# Editing an antibody Fv against an Asgard glutaredoxin family protein

Target, a glutaredoxin family protein from the Asgard group, possibly a single domain of it: MHENLDFVKEDGEKNPCDIQVYALSTCGFCKRGLDFLRNNKITFRYIYVDQLKPDQRMKIKRDLRDKFEERLGFPFVVIDGGDKVLVGFTENKWKVAFLEA

Starting Fv: VH: EVQLQESGPSLVKPSQTLSLTCSVTGVLKNSYHRNWIRKFPGNKFEYMGYINSFEEPVYNPSLKSRISFTRDTSKNQFYLKLNSVTTEDTATYYCAILYNGIWGAGTTVTVSS VL: DVVMTQSPVSLPVSLGDQASISCRSSQSLLNDDDPIELHWFLQKPGQSPKLLIYKVSNRASGVPDRFSGSGSGTDFTFKISRVEAEDLGVYFCFQRSKDPYTFGGGTKLEIK

Backbone model:
């Protein structure tokens, strides 16, 4: 999703699923979510939506709201092209999603 | 095309647990919420809640103490259990994918001794 | 809970007439930048509900253009420009903007 945007890829030792993280650079839950993936050595890609041009940022937020039933919140994680969506950082949910698969 | 079909008992005795199954046929995104709704006599709908792709339920607070949702992705099914039923739970029960506007045919459940 | 009030409860019409159904919410359904999740569906006797209008004013696939919806905030209207015999049944509004989701009480469309 949004494959034309400059997502930052971080390679890890594990690649359990395709992980796209939409984050805000000033968000503590986003930092914790990204650090969770890093500390567990999981491959993922992310983008800071708040650092994009205003028209791109608004379009991404609109696209996420329109495509998924989950209400928009950050971090917003799209898994396997949209098969699953995680909104917000909850350590137990992220363990189930990325470590117990 | 996607189709939903409810199945379960048509008659349940008071104080028992009502168990219903929704079977999905066709291709349906895993991320779409799987909803349960019921319609009482007199055309009164009540939204019961949904279960998401991580098997996490969200319940209508009015039912939270008595209701549970589960799902089985491998069988393309999701389930409703309603404990301690009374005659006030007599209704037609629907499963639905509300994002797509797709409803099952409904199953009428009567709670009677 | 958001209470959805429909009027009228029963709407007798002649074929070819315009029909208008009102749905009013006890709270505003506005949610920041999110679309208003106010929907209209029809249930004909012995059938499953059929979505007609989603997000206030959008016709569902295969729904004729004689069906329309409008409104915002707390006041919503559903219209049939020319009633046909196949339009018989009970019309419901349904909101998905506020938790828990709630339904209107229904409007029975009757042909005189």
């Amino acid at each position: 999703m949004h494959e034309n945007l400059d997502f930052v890829k971080e390679d890890g030792e594990k690649n359990p699923c395709d992980i796209q993280v939409y984050a805000l650079s000033t968000c503590g839950f986003c930092k914790r979510g990204l650090d969770f993936l890093r500390n567990n050595k999981i491959t993922f890609r992310y983008i800071y939506v708040d650092q994009l041009k205003p028209d791109q940022r608004m379009k991404i937020k609109r696209d996420l709201r329109d495509k998924f039933e989950e209400r928009l919140g950050f971090p917003f994680v799209v898994i396997d092209g949209g098969d699953k969506v995680l909104v917000g950082f909850t350590e137990n949910k992220w363990k189930v999603a990325f470590l117990e698969a | 095309e996607v189709q939903l079909q409810e199945s379960g008992p048509s008659l349940v005795k008071p104080s028992q647990t009502l168990s219903l199954t929704c079977s999905v046929t066709g291709v349906l995104k895993n991320s779409y919420h799987r909803n349960w709704i019921r319609k009482f006599p007199g055309n009164k709908f009540e939204y019961m809640g949904y279960i998401n792709s991580f098997e996490e339920p969200v319940y209508n607070p009015s039912l939270k103490s008595r209701i549970s949702f589960t799902r089985d992705t491998s069988k393309n099914q999701f389930y409703l259990k309603l404990n301690s039923v009374t005659t006030e739970d007599t209704a037609t029960y629907y499963c639905a994918i509300l994002y797509n506007g797709i409803w099952g045919a409904g199953t009428t459940v009567t709670v009677s001794s | 809970d958001v209470v959805m009030t429909q009027s009228p409860v029963s709407l007798p019409v002649s074929l070819g007439d315009q029909a208008s159904i009102s749905c009013r919410s006890s709270q505003s359904l506005l949610n920041d930048d999110d679309p208003i999740e106010l929907h209209w569906f029809l249930q004909k006797p012995g059938q499953s509900p059929k979505l007609l209008i989603y997000k206030v004013s959008n016709r569902a696939s295969g729904v004729p253009d004689r069906f329309s919806g409008s409104g915002s905030g707390t006041d919503f209207t559903f219209k049939i420009s020319r009633v046909e015999a196949e339009d018989l049944g009970v019309y419901f509004c349904f909101q998905r903007s506020k938790d828990p989701y709630t339904f209107g009480g229904g409007t029975k469309l009757e042909i005189k």

The site takes in a helical stretch of the target (R62, R65, D66, K67), the loop after it (F68 to E70), a turn and strand (G81 to L86), and a second helical patch (K93, V96, A97). It mixes charges of both signs with a few hydrophobic side chains.

The binder's heavy and light chains are called HC and LC, and residues without either prefix belong to the target. Numbering is sequential along each chain and follows no antibody scheme. At the start, HC CDR-H1 meets G82, D83, E69 and E70, CDR-H2 reaches the strand and K93, and CDR-H3 lies by D66, K67 and E69. The LC forms salt bridges with R65, E69 and R71.

All structures and outcomes here are computed predictions of the interface, and none is measured. Each mutant is built on the running best and compared with it.

## 1. HC Y99S

HC Y99S gives a predicted loss. The CDR-H3 tyrosine hydrogen-bonds to the D66 backbone and rests against K67 and E69. Serine keeps a hydroxyl but is probably too short to reach that backbone. The mutant cannot be placed reliably, so its contacts are unknown.

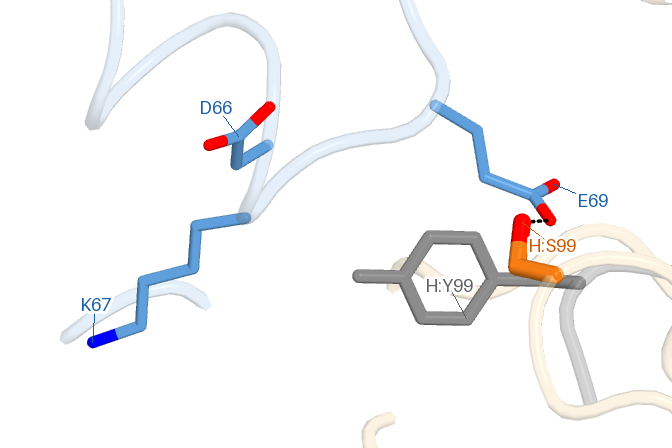
HC Y99S beside D66, K67 and E69, with the old side chain gray, the new one orange and target residues blue. Each close-up shows one of several predicted models, with close polar atoms joined by dashes; the text follows the consensus of the predictions, so the two can differ.

## 2. HC Y32F + HC F54S

Together, HC Y32F + HC F54S produce a predicted loss. HC Y32 only grazes E69, whereas HC F54 in CDR-H2 lies against K84, L86 and A97. Removing that ring is a plausible cost, but the mutant's pose is uncertain and the edits cannot be separated.

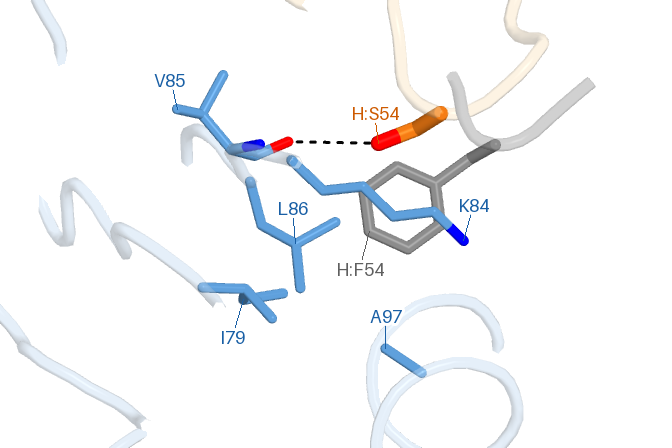
HC F54S with I79, K84, V85, L86 and A97.

## 3. LC K55R

With LC K55R the prediction is essentially unchanged. The CDR-L2 lysine has only marginal contact with D66, while arginine forms a salt bridge with it and hydrogen-bonds to the R65 backbone. These contacts do not explain the lack of benefit, and the lysine stays.

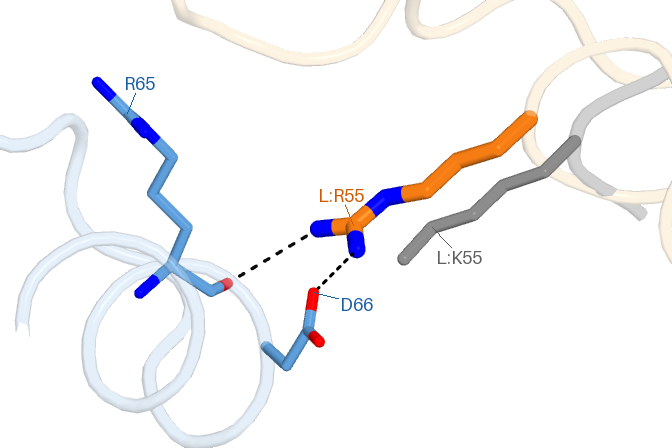
LC K55R next to R65 and D66.

## 4. HC F54N + LC D99G

HC F54N + LC D99G comes out level with the running best. Asparagine trades the ring's contacts with K84, L86 and A97 for a hydrogen bond to the V85 backbone. In CDR-L3, glycine gives up the salt bridge between LC D99 and R71. The new bond may offset what is removed, though neither edit is tested alone. Neither is kept.

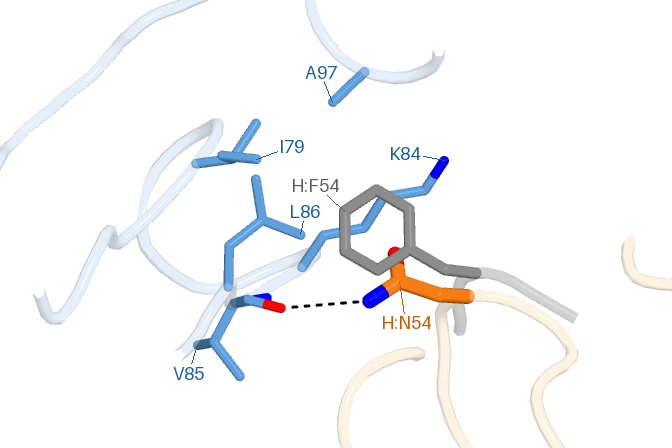
HC F54N among I79, K84, V85, L86 and A97.

## 5. HC Y99K

HC Y99K brings a large predicted gain. Lysine keeps the hydrogen bond to the D66 backbone and the contact with E69, but no longer leans on K67. Unlike serine, it has the length to deliver a hydrogen-bond donor here. Its positive charge probably also suits the acidic D66 and E69 and the backbone carbonyls at the end of the helix, although no salt bridge appears. This mutant becomes the running best.

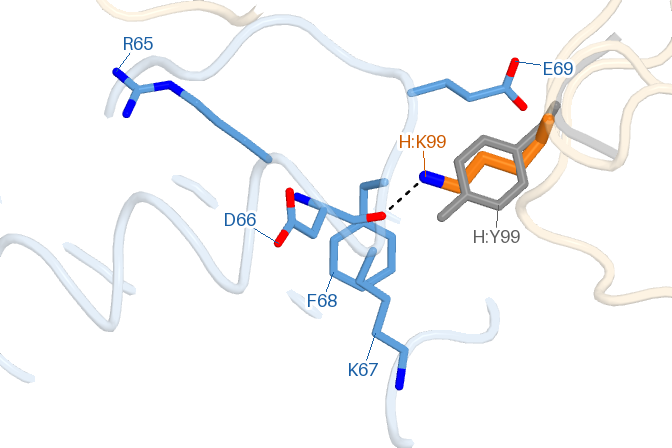
HC Y99K with the target segment from R65 to E69.

## 6. HC K99I + LC N31S

A large predicted loss follows HC K99I + LC N31S. Isoleucine still touches E69, but it has no charge and its side chain cannot hydrogen-bond to the D66 backbone. LC N31 in CDR-L1 only brushes R71, and serine makes no lasting contact. Elsewhere, the LC D33 salt bridge with R65 and the HC N30 packing against D83 disappear, while LC D34 settles against R65. Losing the lysine is the likelier cause, but it is not isolated.

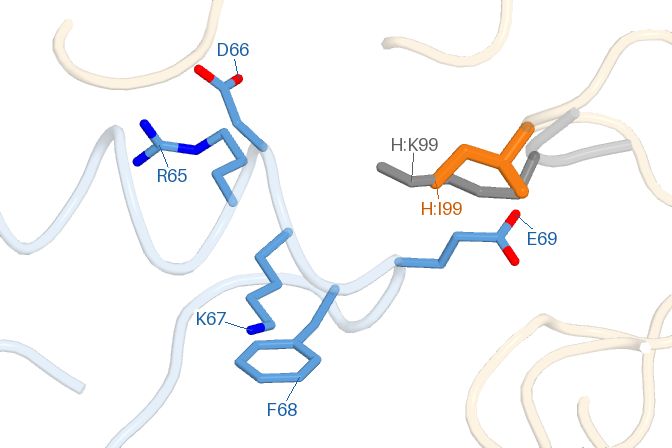
HC K99I alongside R65, D66, K67, F68 and E69.

## 7. HC N52R

For HC N52R the result is a large predicted loss. The CDR-H2 asparagine sits at the edge of contact with E70. Arginine could in principle pair with that glutamate, but the mutant has no dependable pose. Its bulk, or repulsion from R71, may be responsible.

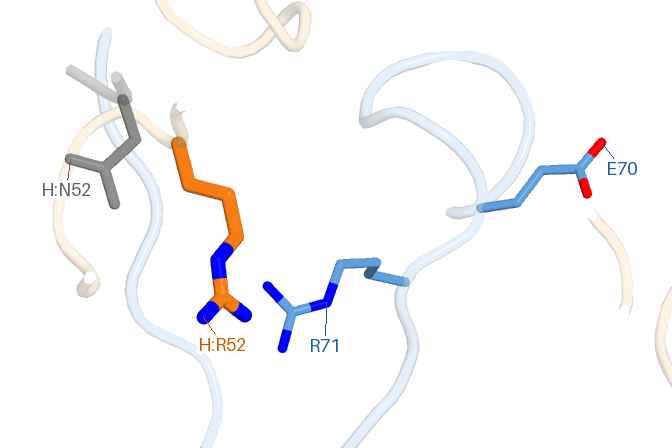
HC N52R near E70 and R71.

## 8. HC F54W

HC F54W yields a predicted gain. In the running best, phenylalanine contacts I79, K84, L86 and A97. Tryptophan keeps these and adds a hydrogen bond to the V85 backbone, although HC S53 loses its packing against K84. The indole seems to combine the hydrophobic surface of phenylalanine with the backbone bond that asparagine makes in mutant 4. The edit joins HC Y99K in the running best.

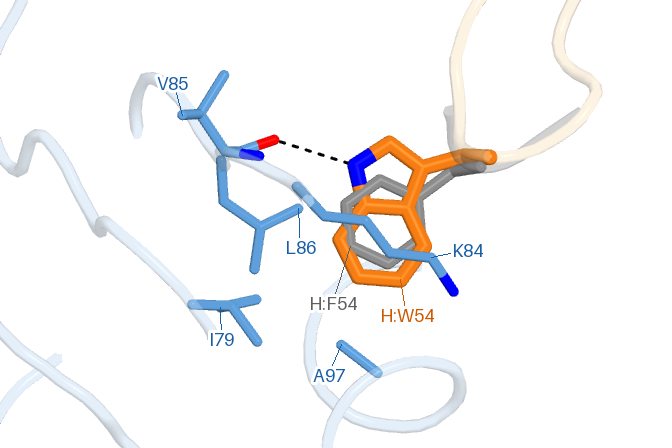
HC F54W against I79, K84, V85, L86 and A97.

## 9. HC N30A

HC N30A causes a large predicted loss. In the running best, this CDR-H1 asparagine hydrogen-bonds to both the backbone and the side chain of D83. Alanine stays in contact with D83 but makes neither bond, which points to the amide as an anchor at the start of the strand. The salt bridge with R71 also passes from LC D34 to LC D99.

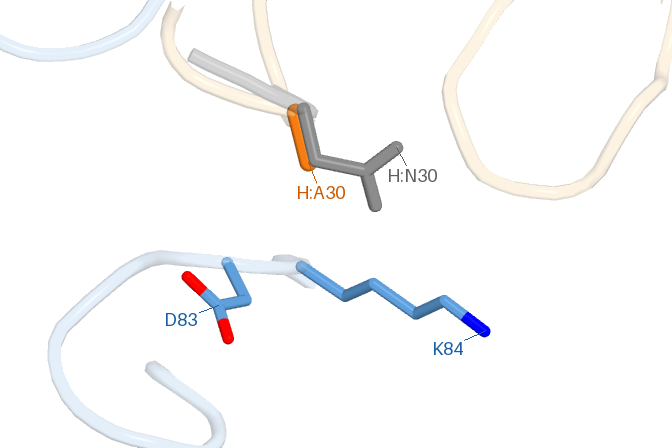
HC N30A with D83 and K84.

## 10. HC S53R

The outcome of HC S53R is a large predicted loss. The CDR-H2 serine makes only faint contact with D83 and K84. Arginine would put a long, positive side chain near K84, which may be unfavorable, but the mutant's placement is too uncertain to confirm this.

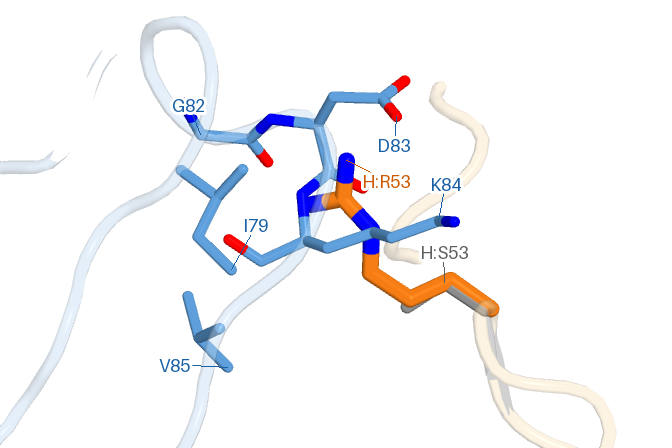
HC S53R, laid onto the earlier design's pose, with I79 and G82 to V85.

## 11. HC S53Y + LC D34L

HC S53Y + LC D34L delivers a predicted gain. Tyrosine lies against K84, which serine hardly reaches. In CDR-L1, leucine gives up the aspartate's salt bridges with R65 and R71 and nestles against R62 and R65. Both new side chains may be using the hydrocarbon stems of these basic residues.

The pose also shifts. HC K29 gains a hydrogen bond to the G81 backbone, HC N30 now bonds to D83 through its own backbone while losing its side-chain bond to the D83 backbone, and HC W54 leaves I79 and K84. The credit cannot be divided, and both edits enter the running best.

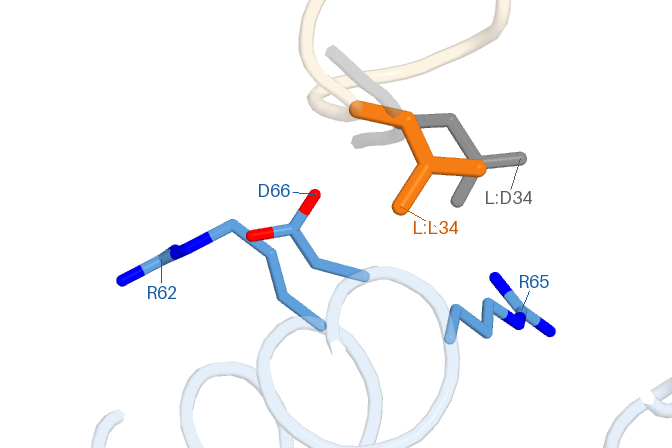
LC D34L with R62, R65 and D66, the old binder laid onto the new pose.

## 12. LC R96Y

LC R96Y leads to a predicted loss. The CDR-L3 arginine forms a salt bridge with E69, whereas tyrosine finds no stable contact with the target. The bond from HC K29 to G81 also goes. The missing charge pair is the simplest explanation.

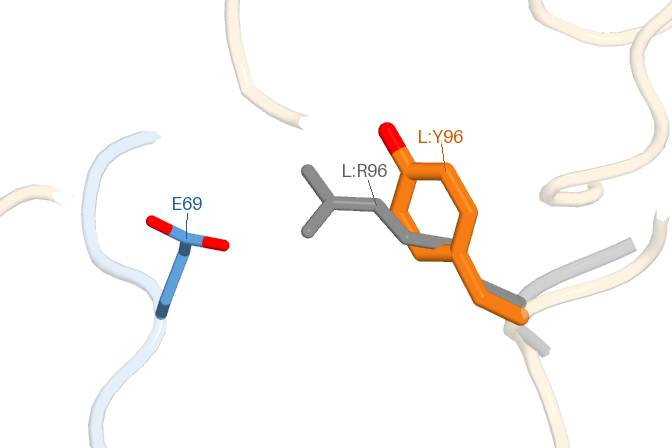
LC R96Y beside E69.

## 13. HC S31D + LC P35I

Combining HC S31D + LC P35I gives a large predicted loss. Aspartate keeps the backbone pairing with D83, but loses the serine's hydrogen bond to the G82 backbone and brings a negative charge near D83. The HC K29 bond to G81 and the HC N30 backbone bonds to D83 vanish too.

In CDR-L1, isoleucine extends the proline's contact with D66 to R62 and R65. LC D33 also meets R65, and LC D99 pairs with R71. Disruption of CDR-H1 may outweigh these additions, though either edit could contribute to the loss.

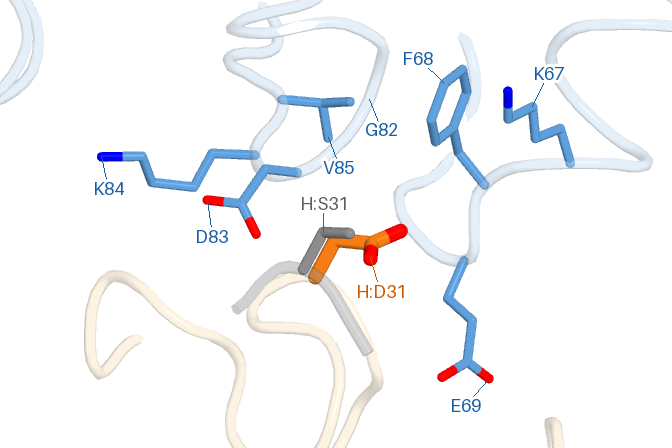
HC S31D with K67 to E69 and G82 to V85.

## 14. LC P35K

LC P35K registers a predicted loss. Proline sits against D66, while lysine scarcely reaches it despite the opposite charge. LC D33 loses its salt bridge with R62 and moves against R65, LC L34 leaves R65, and the HC K29 bond to G81 is lost. Proline may hold CDR-L1 in a shape that fits the helix.

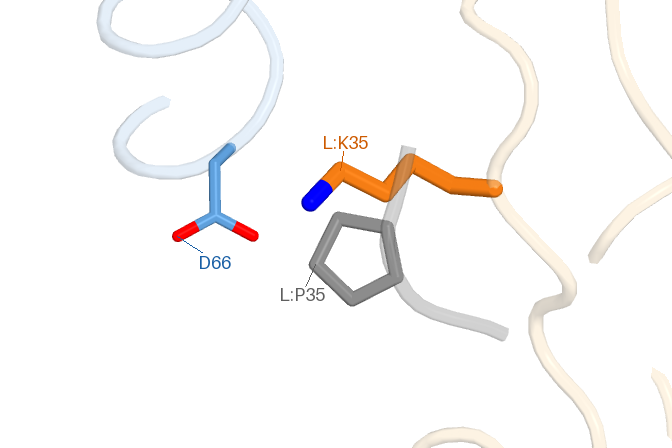
LC P35K next to D66.

## 15. HC K29G + LC L34I

With HC K29G + LC L34I comes a large predicted loss. Glycine removes the hydrogen bond to the G81 backbone and most of the contact with D83. Isoleucine, branched closer to the backbone than leucine, touches R65 but not R62. The LC D33 salt bridge with R62 and a bond from HC K99 to the K67 backbone also disappear. Both chains lose contacts, so neither edit can be singled out.

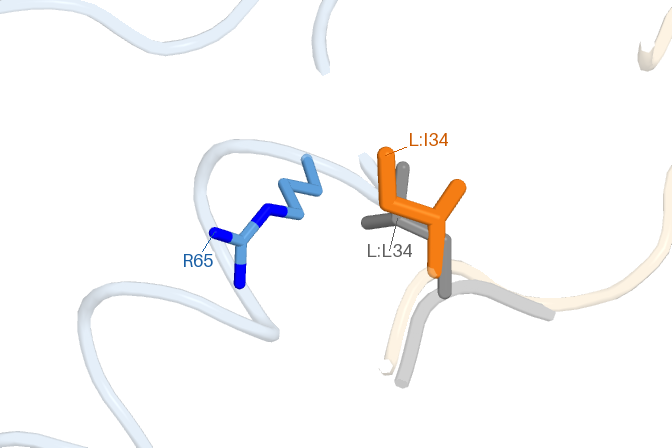
LC L34I with R65, the old binder laid onto the new pose.

## 16. HC K29Y + HC Y53W

HC K29Y + HC Y53W results in a predicted loss. HC Y29 lies along G82 and D83 but lacks the lysine's bond to the G81 backbone. HC W53 contacts K84 as tyrosine does, and HC W54 picks up V96. The added packing may not make up for the lost bond and charge, but the larger ring at HC 53 could also be a cost.

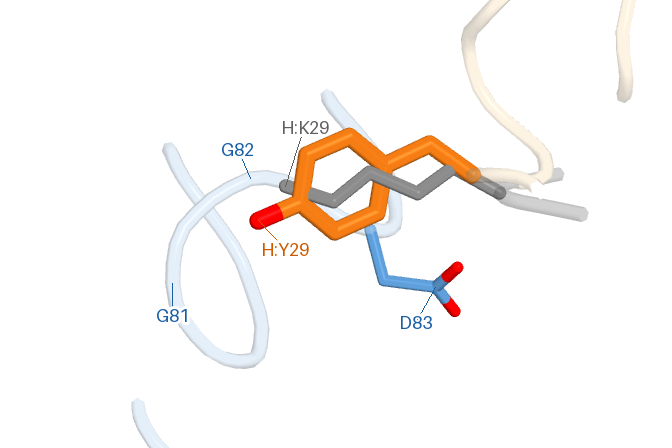
HC K29Y near G81, G82 and D83.

## 17. LC R96F

LC R96F shows a predicted loss. Like tyrosine, phenylalanine gives up the salt bridge with E69 and makes no persistent contact in return, and the HC K29 bond to G81 again disappears. The agreement between these aromatic edits suggests that the position needs its positive charge.

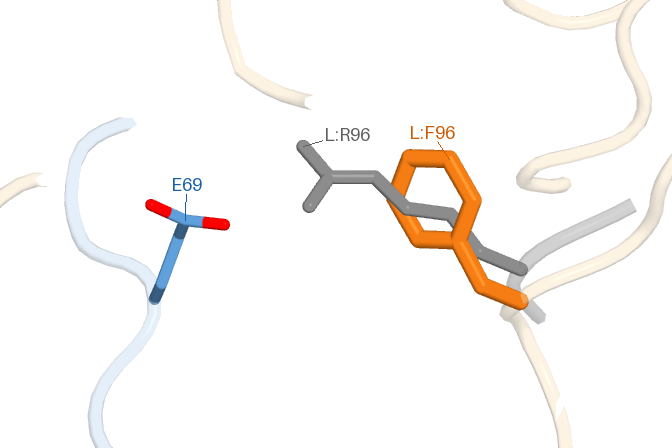
LC R96F beside E69.

## The resulting design

The overall best is mutant 11, which carries HC S53Y + HC F54W + HC Y99K + LC D34L. It shows a large predicted gain over the start, and its interface is modelled with confidence.

Final Fv: VH: EVQLQESGPSLVKPSQTLSLTCSVTGVLKNSYHRNWIRKFPGNKFEYMGYINYWEEPVYNPSLKSRISFTRDTSKNQFYLKLNSVTTEDTATYYCAILKNGIWGAGTTVTVSS VL: DVVMTQSPVSLPVSLGDQASISCRSSQSLLNDDLPIELHWFLQKPGQSPKLLIYKVSNRASGVPDRFSGSGSGTDFTFKISRVEAEDLGVYFCFQRSKDPYTFGGGTKLEIK

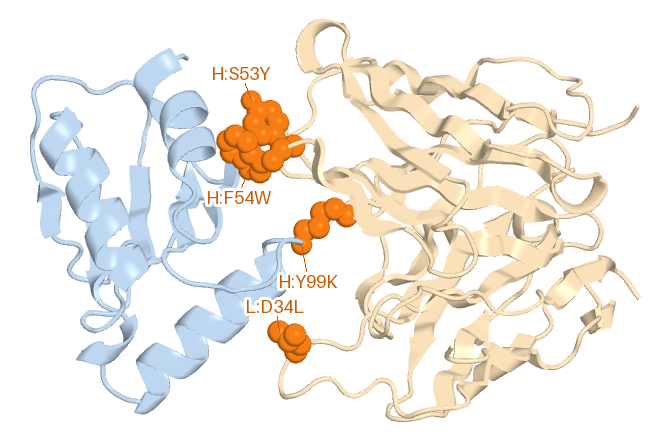
The whole final complex, with the target pale blue, the binder pale orange and side chains that differ from the start as orange spheres.

## What this target wants from a binder

Around D66 to E70, the predictions favor positive charge in specific places. Lysine at HC 99 reaches the D66 and K67 backbone and lies against E69, and arginine at LC 96 pairs with E69. HC H33 and HC N52 hydrogen-bond to E70, while lysine and arginine do about equally well at LC 55, by D66.

Along G81 to D83, they favor hydrogen bonding from CDR-H1. The clearest case is asparagine at HC 30, with support from paired edits for keeping HC K29 and HC S31. Further along the strand, tryptophan at HC 54 offers both a donor to the V85 backbone and a ring against L86, and HC E56 pairs with K93. Tyrosine at HC 53, against K84, and leucine at LC 34, against R62 and R65, are favored as a pair, with proline kept at LC 35.

The predictions argue against short or purely hydrophobic side chains at HC 99, aromatic rings at LC 96, and edits that strip hydrogen bonds from CDR-H1. They also disfavor arginine at HC 52 or HC 53 and lysine at LC 35, so a nearby acidic residue on the target is not reason enough to add a positive charge.